Student: The target is an aldolase from Alphaproteobacteria: MANMQDREKAFESKFALDEELKFKAEVRRNKLVGLWAAGLLGKADADAYAKEVVAADFEEAGHEDVVRKLRADFDAAGISQSDDDIRLKMLELLSEAVTQIQNG

The starting nanobody, numbered sequentially along its chain, is: QVKLEESGGGLVQAGGSLRLSCAASGSTSDIMVVGWFRQAPGKEREFVADIGWIVPRTYYADSVKGRFTIYRDNYKNTVYLQMNSLKPEDTAVYYCNAEGFTGGTDYWGQGTQVTVSS

Here is the predicted structure of the unmutated complex.
Amino acid sequence: MANMQDREKAFESKFALDEELKFKAEVRRNKLVGLWAAGLLGKADADAYAKEVVAADFEEAGHEDVVRKLRADFDAAGISQSDDDIRLKMLELLSEAVTQIQNG
Amino acid sequence: QVKLEESGGGLVQAGGSLRLSCAASGSTSDIMVVGWFRQAPGKEREFVADIGWIVPRTYYADSVKGRFTIYRDNYKNTVYLQMNSLKPEDTAVYYCNAEGFTGGTDYWGQGTQVTVSS
């Protein structure tokens, strides 16, 4: 819990003056989240599912639309993942997304 | 695997307008963001604007805000840059760029010249 909040604060501070880089990191994070979820869901076309997840995030504030979509899809498939499990994974994959941008 | 083709450059008088096009083909499913950079002679390449490939949020360099508009045709895999109120300082080669979701993967067009006469 504290680790998750600390990582979120570090991300926001790092990109406070560069909204475009923040946007790129969040879009890339959503694709990574979609690929992770597609694996759990057994999707035949993981890239197509990841695009659905990226498209679910319409709003700038928060990413709860993504959490709701994943929770609904997991529930329909009988996969046990809480909202907080999903939020933690999203923060883990945000760190990876930032690394990918910096290596680009 | 992604090919970018720019068009629409040319010569225009100060205060005029141009529209650049960037058509993407190939493995377009990897594209995260498409945008424009420009490079004037003797200067470093600089960011102009970009737009998200799936969710079309837009970002602009301060020097072009209010004059340039980036937008996407949902059906043609094409991104446009509408450039209004052009200034001689906008004279540059304009390059289309696509950033992929895979790290370290960038795709660049060949560039199109924009020349703004005073």

Tutor: All structures and mutation effects here are inferred from computed predictions, not measured.

Student: Do S29T, R57T and F101P together reduce the binder's predicted affinity for the target?

Tutor: Yes, predicted affinity decreases. In the reference, our best design so far, CDR1's S29 grazes target K51, CDR2's R57 lies against target F23, and CDR3's F101 rests on target K31. The variant cannot be placed reliably. Shortening R57 and removing the aromatic ring could each cost contact, but their effects cannot be separated.

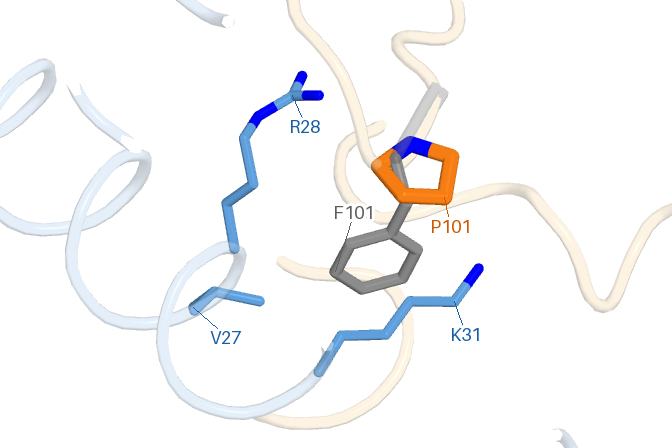
F101P near target V27, R28 and K31, overlaid on the reference pose, with the old side chain gray, the new one orange and target residues blue. Each close-up shows one of several predicted models, with close polar atoms joined by dashes; some don't hold up in repeat predictions, and the text doesn't count them.

Student: Is the D30S, Y59R, F101W variant predicted to bind less well than the reference?

Tutor: Yes, weaker binding is predicted, with no dependable pose. D30 in CDR1 has no consistent partner, but Y59 in CDR2 covers target E19 and F23. Arginine might suit the glutamate, yet it gives up a ring beside F23, while tryptophan adds bulk at target K31. Either might matter.

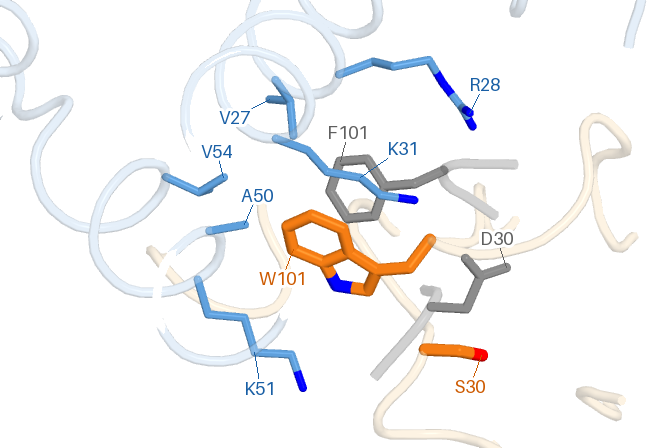
F101W and D30S with target V27, R28, K31 and K51.

Student: Is complex formation favoured or disfavoured by D50S?

Tutor: Disfavoured, in the prediction. D50 in CDR2 sits near target E20, so removing a like charge looks helpful, yet the variant has no trustworthy pose. The contacts do not explain this.

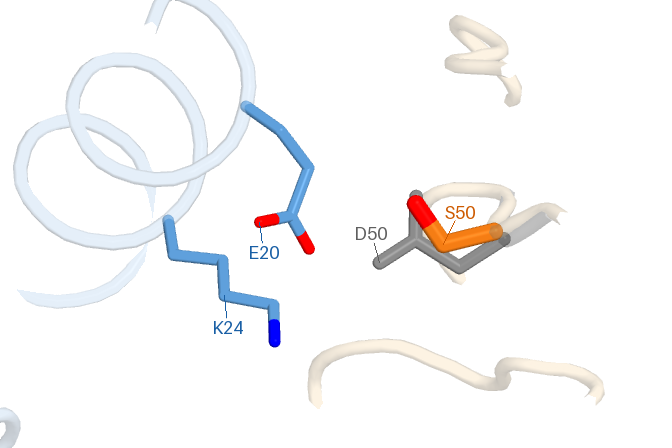
D50S near target E20 and K24, overlaid on the reference pose.

Student: Is binding worse or better with S29V, I54Y and E99D?

Tutor: Predicted to be worse, and the placement is uncertain. I54 in CDR2 nestles against target K51, V54 and A55, and E99 in CDR3 forms a salt bridge with target K24. Tyrosine may be too bulky, or aspartate too short, and valine also removes the hydroxyl at 29.

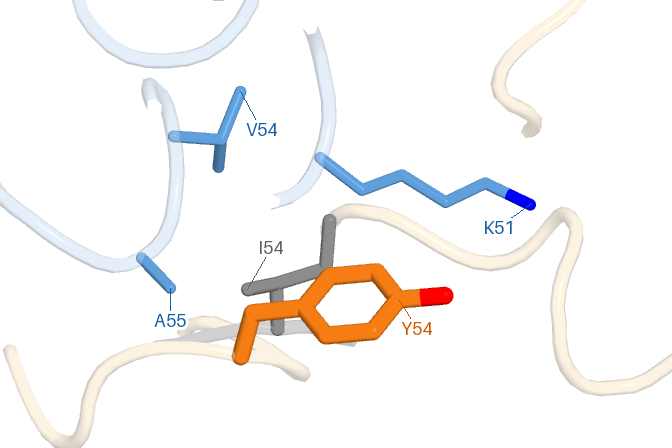
I54Y with target K51, V54 and A55.

Student: For the F101T variant, which way does binding move?

Tutor: Downward: modelled binding deteriorates, and no clear pose emerges. This mutation comes alone, so it implicates F101 directly. Threonine probably cannot cover the hydrocarbon stretch of target K31 as a phenyl ring does.

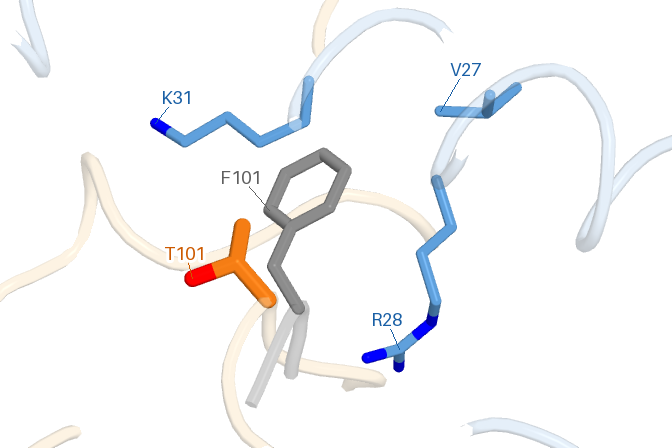
F101T with target V27, R28 and K31.

Student: How does F101G change binding?

Tutor: It erodes predicted binding, again leaving the pose unresolved. Glycine removes the side chain that meets target K31 and may loosen CDR3 too.

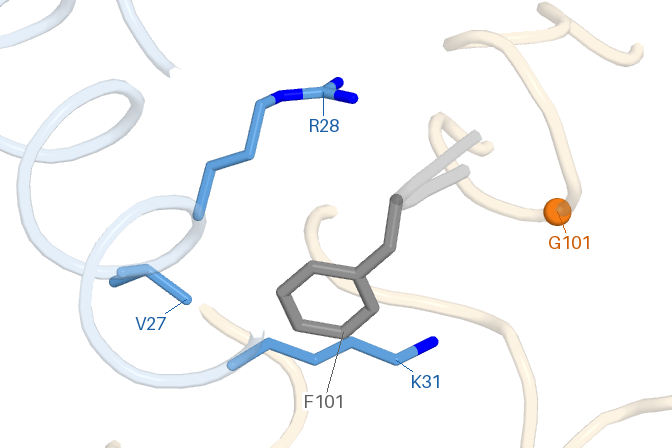
F101G near target V27, R28 and K31, overlaid on the reference pose.

Student: Do D30N, I54L and Y59R reduce predicted affinity?

Tutor: Yes, computed affinity falls, and the binder's position is unclear. Leucine keeps position 54 hydrophobic but changes the shape offered to target V54 and A55, while arginine takes the ring away from target F23. Both variants containing Y59R fare worse, though neither isolates it.

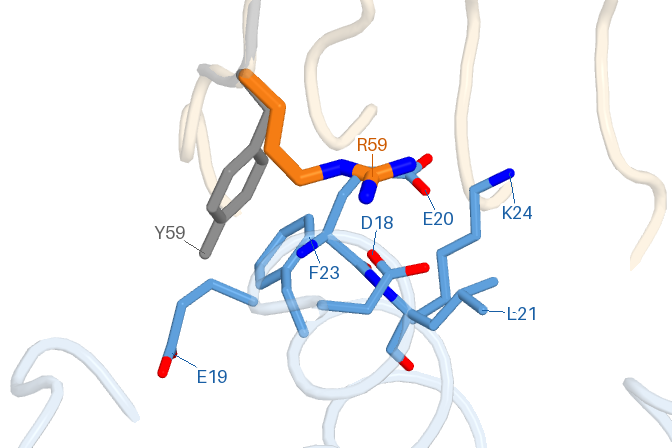
Y59R near target E19, E20 and F23, overlaid on the reference pose.

Student: Would one expect T58P, G100L and G103P to weaken binding?

Tutor: No, much better binding is expected, and this variant becomes the reference. Position 58 in CDR2 has no lasting contact before or after. In CDR3, L100 keeps the backbone hydrogen bond that glycine makes to target R28. G103 only brushes target R28 and Q100, whereas P103 settles against Q100. Replacing flexible glycines may hold the loop in a useful shape, but no single mutation can take the credit.

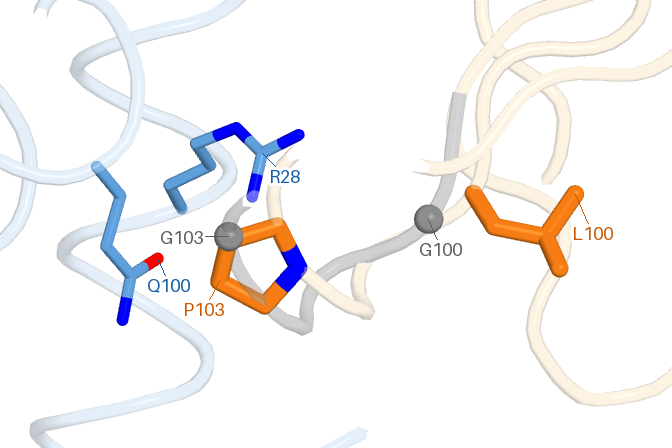
G103P and G100L with target R28 and Q100.

Student: Is the complex favoured or disfavoured by D30Y, L100P and F101P?

Tutor: Strongly disfavoured in the model, with no reliable pose. In this reference, D30 forms a salt bridge with target K31, F101 lies across target V27, R28 and K31, and both L100 and F101 hydrogen-bond to R28 through their backbones. Tyrosine removes the charge, while prolines restrict the backbone and lack its amide hydrogen, so several interactions are at risk together.

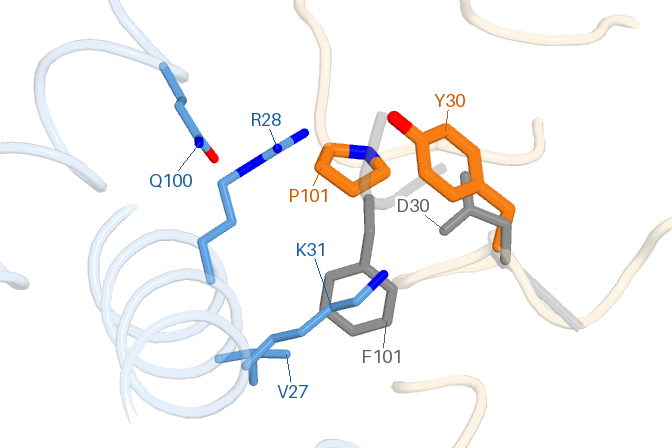
F101P and D30Y near target V27, R28 and K31, overlaid on the reference pose.

Student: Is binding worse or better with D106N?

Tutor: Better, by prediction, so it joins the reference. Neither residue at this CDR3 position keeps a steady contact with the target, so the contacts offer no explanation. Removing the charge might act indirectly on the loop.

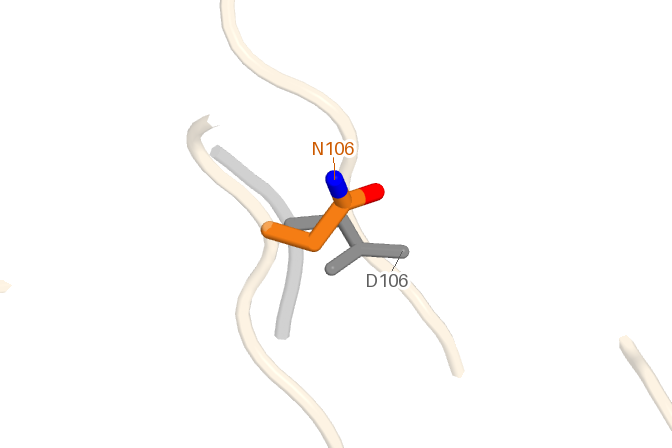
D106N, with no target residue close enough to be drawn.

Student: In which direction does M32Q shift binding?

Tutor: Sharply downward, in the prediction. M32 in CDR1 fits against target K24, V27 and R28. Glutamine still touches K24 and adds hydrogen bonds to its backbone and to R28, but loses V27. Hydrogen bonds from S29 to target K51 and from R57 to the backbone of target F58 also disappear. The new polar bonds apparently cannot replace methionine's hydrophobic fit.

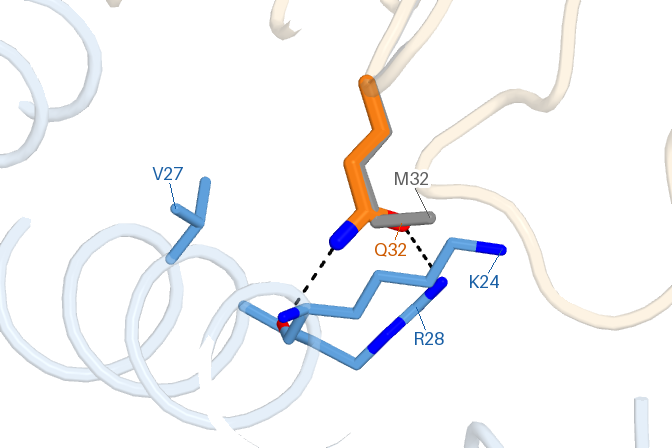
M32Q with target K24, V27 and R28, the old binder overlaid on the new pose.

Student: Briefly, what do V33D, R57V and P103S do to binding?

Tutor: They greatly erode predicted binding. In CDR1, V33 leans on target K24, whereas aspartate forms salt bridges with K24 and R28. V57 still touches target F23 but loses the hydrogen bond to target F58, and S103 lets go of target Q100. The pose shifts too: D30 switches from target K31 to K51, M32 moves from target K24 to K31, and D50 pairs with K24. New salt bridges evidently do not guarantee a better design.

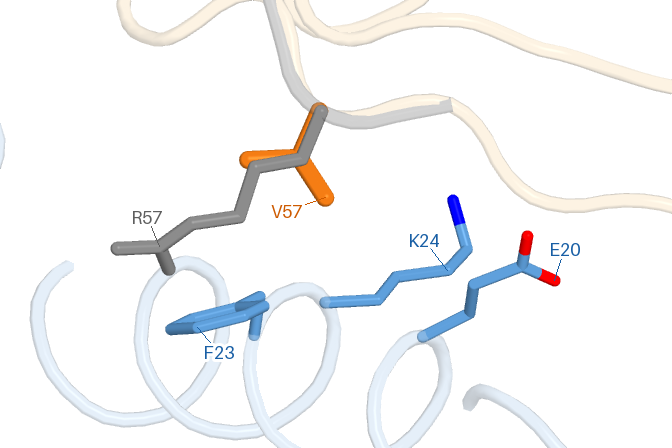
R57V with target E20, F23 and K24, the old binder overlaid on the new pose.

Student: Do G52H, Y59H and G104L lower computed affinity?

Tutor: Yes, modelled affinity drops steeply, and no pose is convincing. G52 in CDR2 skims target F23, and the binder's G104 in CDR3 skims the target's own G104, so larger residues may crowd either spot. Histidine at 59 also offers a smaller ring where tyrosine now spans target E19, E20 and F23.

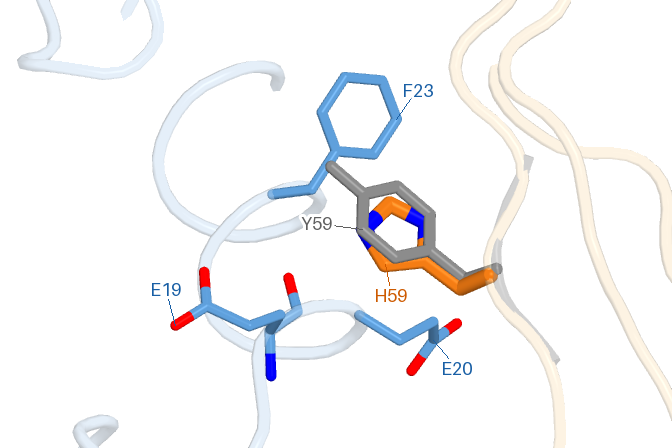
Y59H near target E19, E20 and F23, overlaid on the reference pose.

Student: Is the M32E, R57Y, Y59V variant expected to bind less well than the reference?

Tutor: Yes, far weaker binding is predicted, without a settled pose. Glutamate brings charge beside hydrophobic target V27, tyrosine replaces the arginine that bonds to target F58, and valine shrinks the cover over target F23. Any of these could contribute.

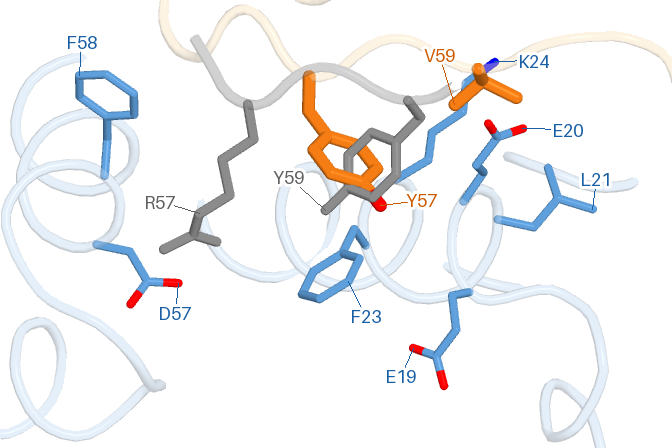
R57Y and Y59V with target E19, E20, F23 and F58.

Student: Does D30N favour or disfavour complex formation?

Tutor: Neither; predicted binding is about the same, and the reference keeps D30. The salt bridge to target K31 becomes a hydrogen bond, and the backbone bond from S29 to target K51 is lost. A neutral polar partner seems sufficient for K31 here.

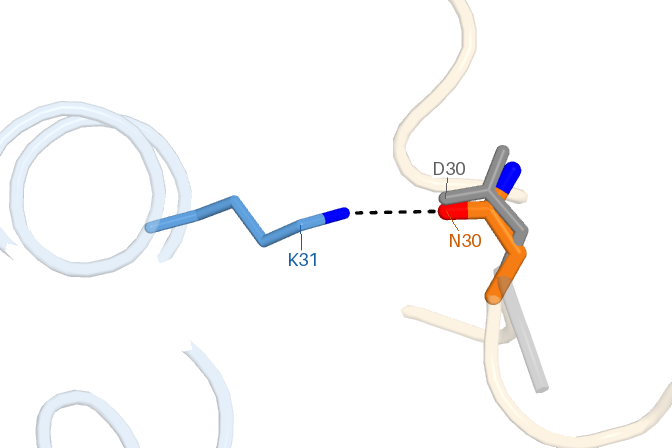
D30N with target K31.

Student: Is binding worse or better with P103L?

Tutor: Worse, as computed. Leucine contacts target Q100 just as proline does, so that contact alone does not explain the difference. Proline's constraint on the CDR3 backbone may be what counts.

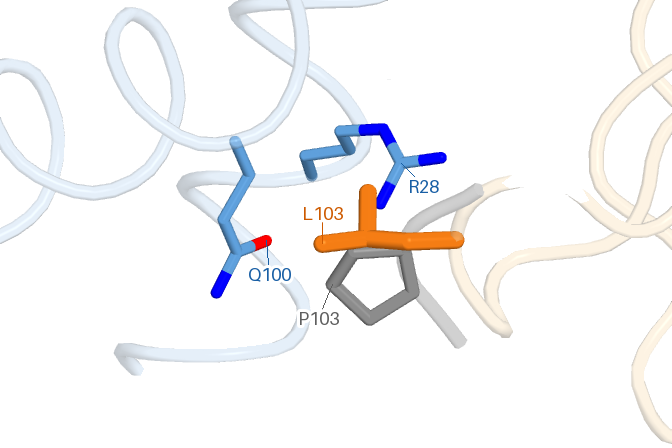
P103L with target R28 and Q100.

Student: Which way does binding go with G52V, V55I and E99Q?

Tutor: Predicted binding goes far down. In CDR2, V52 now presses on target F23 and V27, and I55 meets target A55 and F58, where the old residues make only glancing contacts. However, E99's salt bridges to target K24 and R28 give way to a hydrogen bond from Q99 to the backbone of target G104. I54 also loses target A55, and R57 its bond to target F58. Lost charge pairing, crowding or both may be responsible.

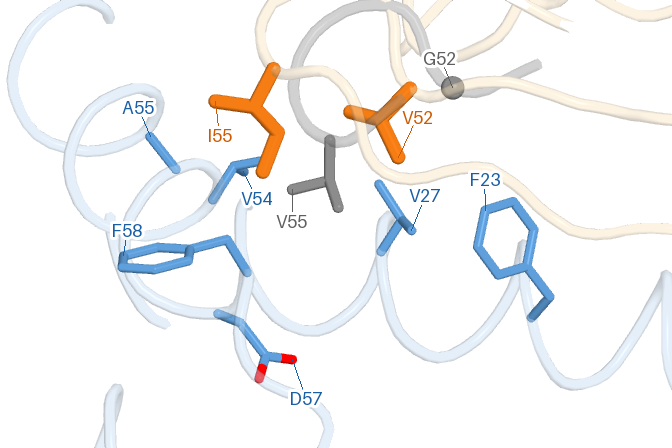
V55I and G52V with target F23, V27, A55 and F58.

Student: How does I54F change binding?

Tutor: It weakens predicted binding. Isoleucine touches target K51, V54 and A55, but phenylalanine keeps only K51. R57 gains a hydrogen bond to the backbone of target E59, which is not enough to compensate. This patch seems to prefer isoleucine's compact, branched shape.

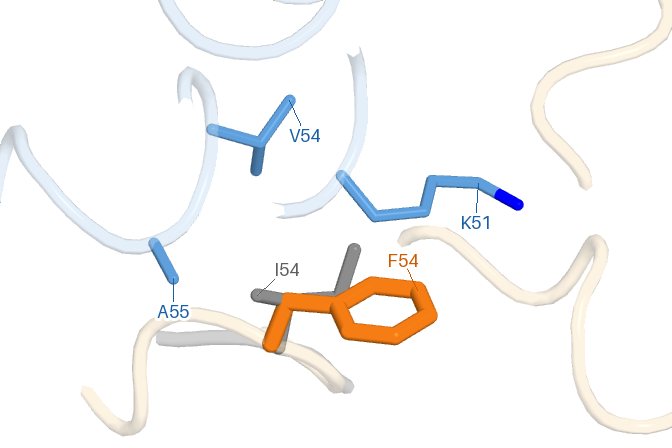
I54F with target K51, V54 and A55.

Student: Does F101M reduce modelled affinity?

Tutor: Yes, predicted affinity decreases. Methionine keeps target V27 and K31 and the backbone bond to target R28, but no longer lies against R28. The hydrogen bonds from L100 to R28 and from S29 to target K51 vanish, although V55 gains contact with target F58. As with threonine and glycine, the missing phenyl ring is the likely cause.

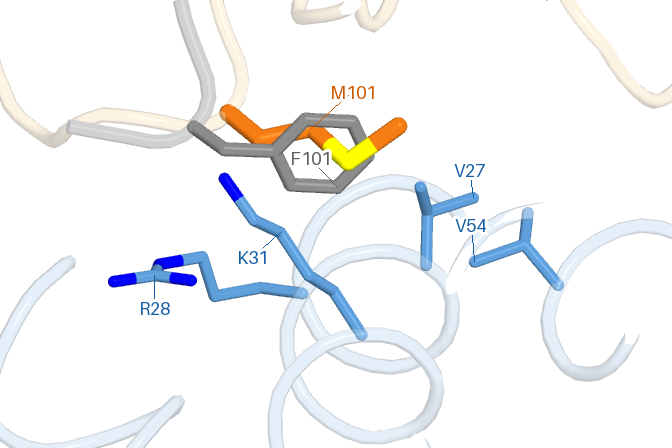
F101M with target V27, R28 and K31.

Student: Which design comes out best overall?

Tutor: The one carrying T58P, G100L, G103P and D106N. It has a confidently modelled interface and is predicted to bind far better than the starting nanobody. Its sequence is: QVKLEESGGGLVQAGGSLRLSCAASGSTSDIMVVGWFRQAPGKEREFVADIGWIVPRPYYADSVKGRFTIYRDNYKNTVYLQMNSLKPEDTAVYYCNAELFTPGTNYWGQGTQVTVSS

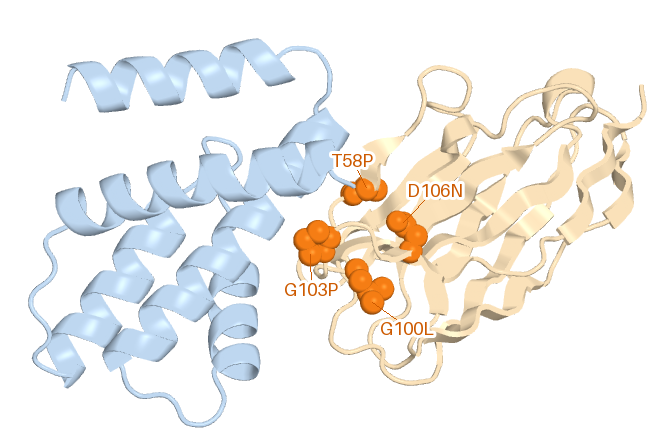
The whole final complex, with the target pale blue, the binder pale orange and the side chains that differ from the start as orange spheres.

Student: So what does this target want from a binder?

Tutor: The predictions favour a close, largely hydrophobic fit along the target helix bearing F23, K24, V27, R28 and K31. Single mutations support methionine at binder position 32 and phenylalanine at 101 over that helix, isoleucine at 54 against target K51, V54 and A55, and proline at 103 beside target Q100. They also favour aspartate over serine at 50 and asparagine over aspartate at 106, for unclear reasons. Position 30 accepts aspartate or asparagine opposite target K31.

With less certainty, since they change only in groups, the predictions favour keeping E99 paired with target K24 and R28, R57 and Y59 around target F23, V33 against target K24, and L100 with its backbone bond to target R28. Avoid a polar residue at 32, an aromatic ring at 54 or the loss of the ring at 101, and be wary of trading a snug fit for extra hydrogen bonds or salt bridges.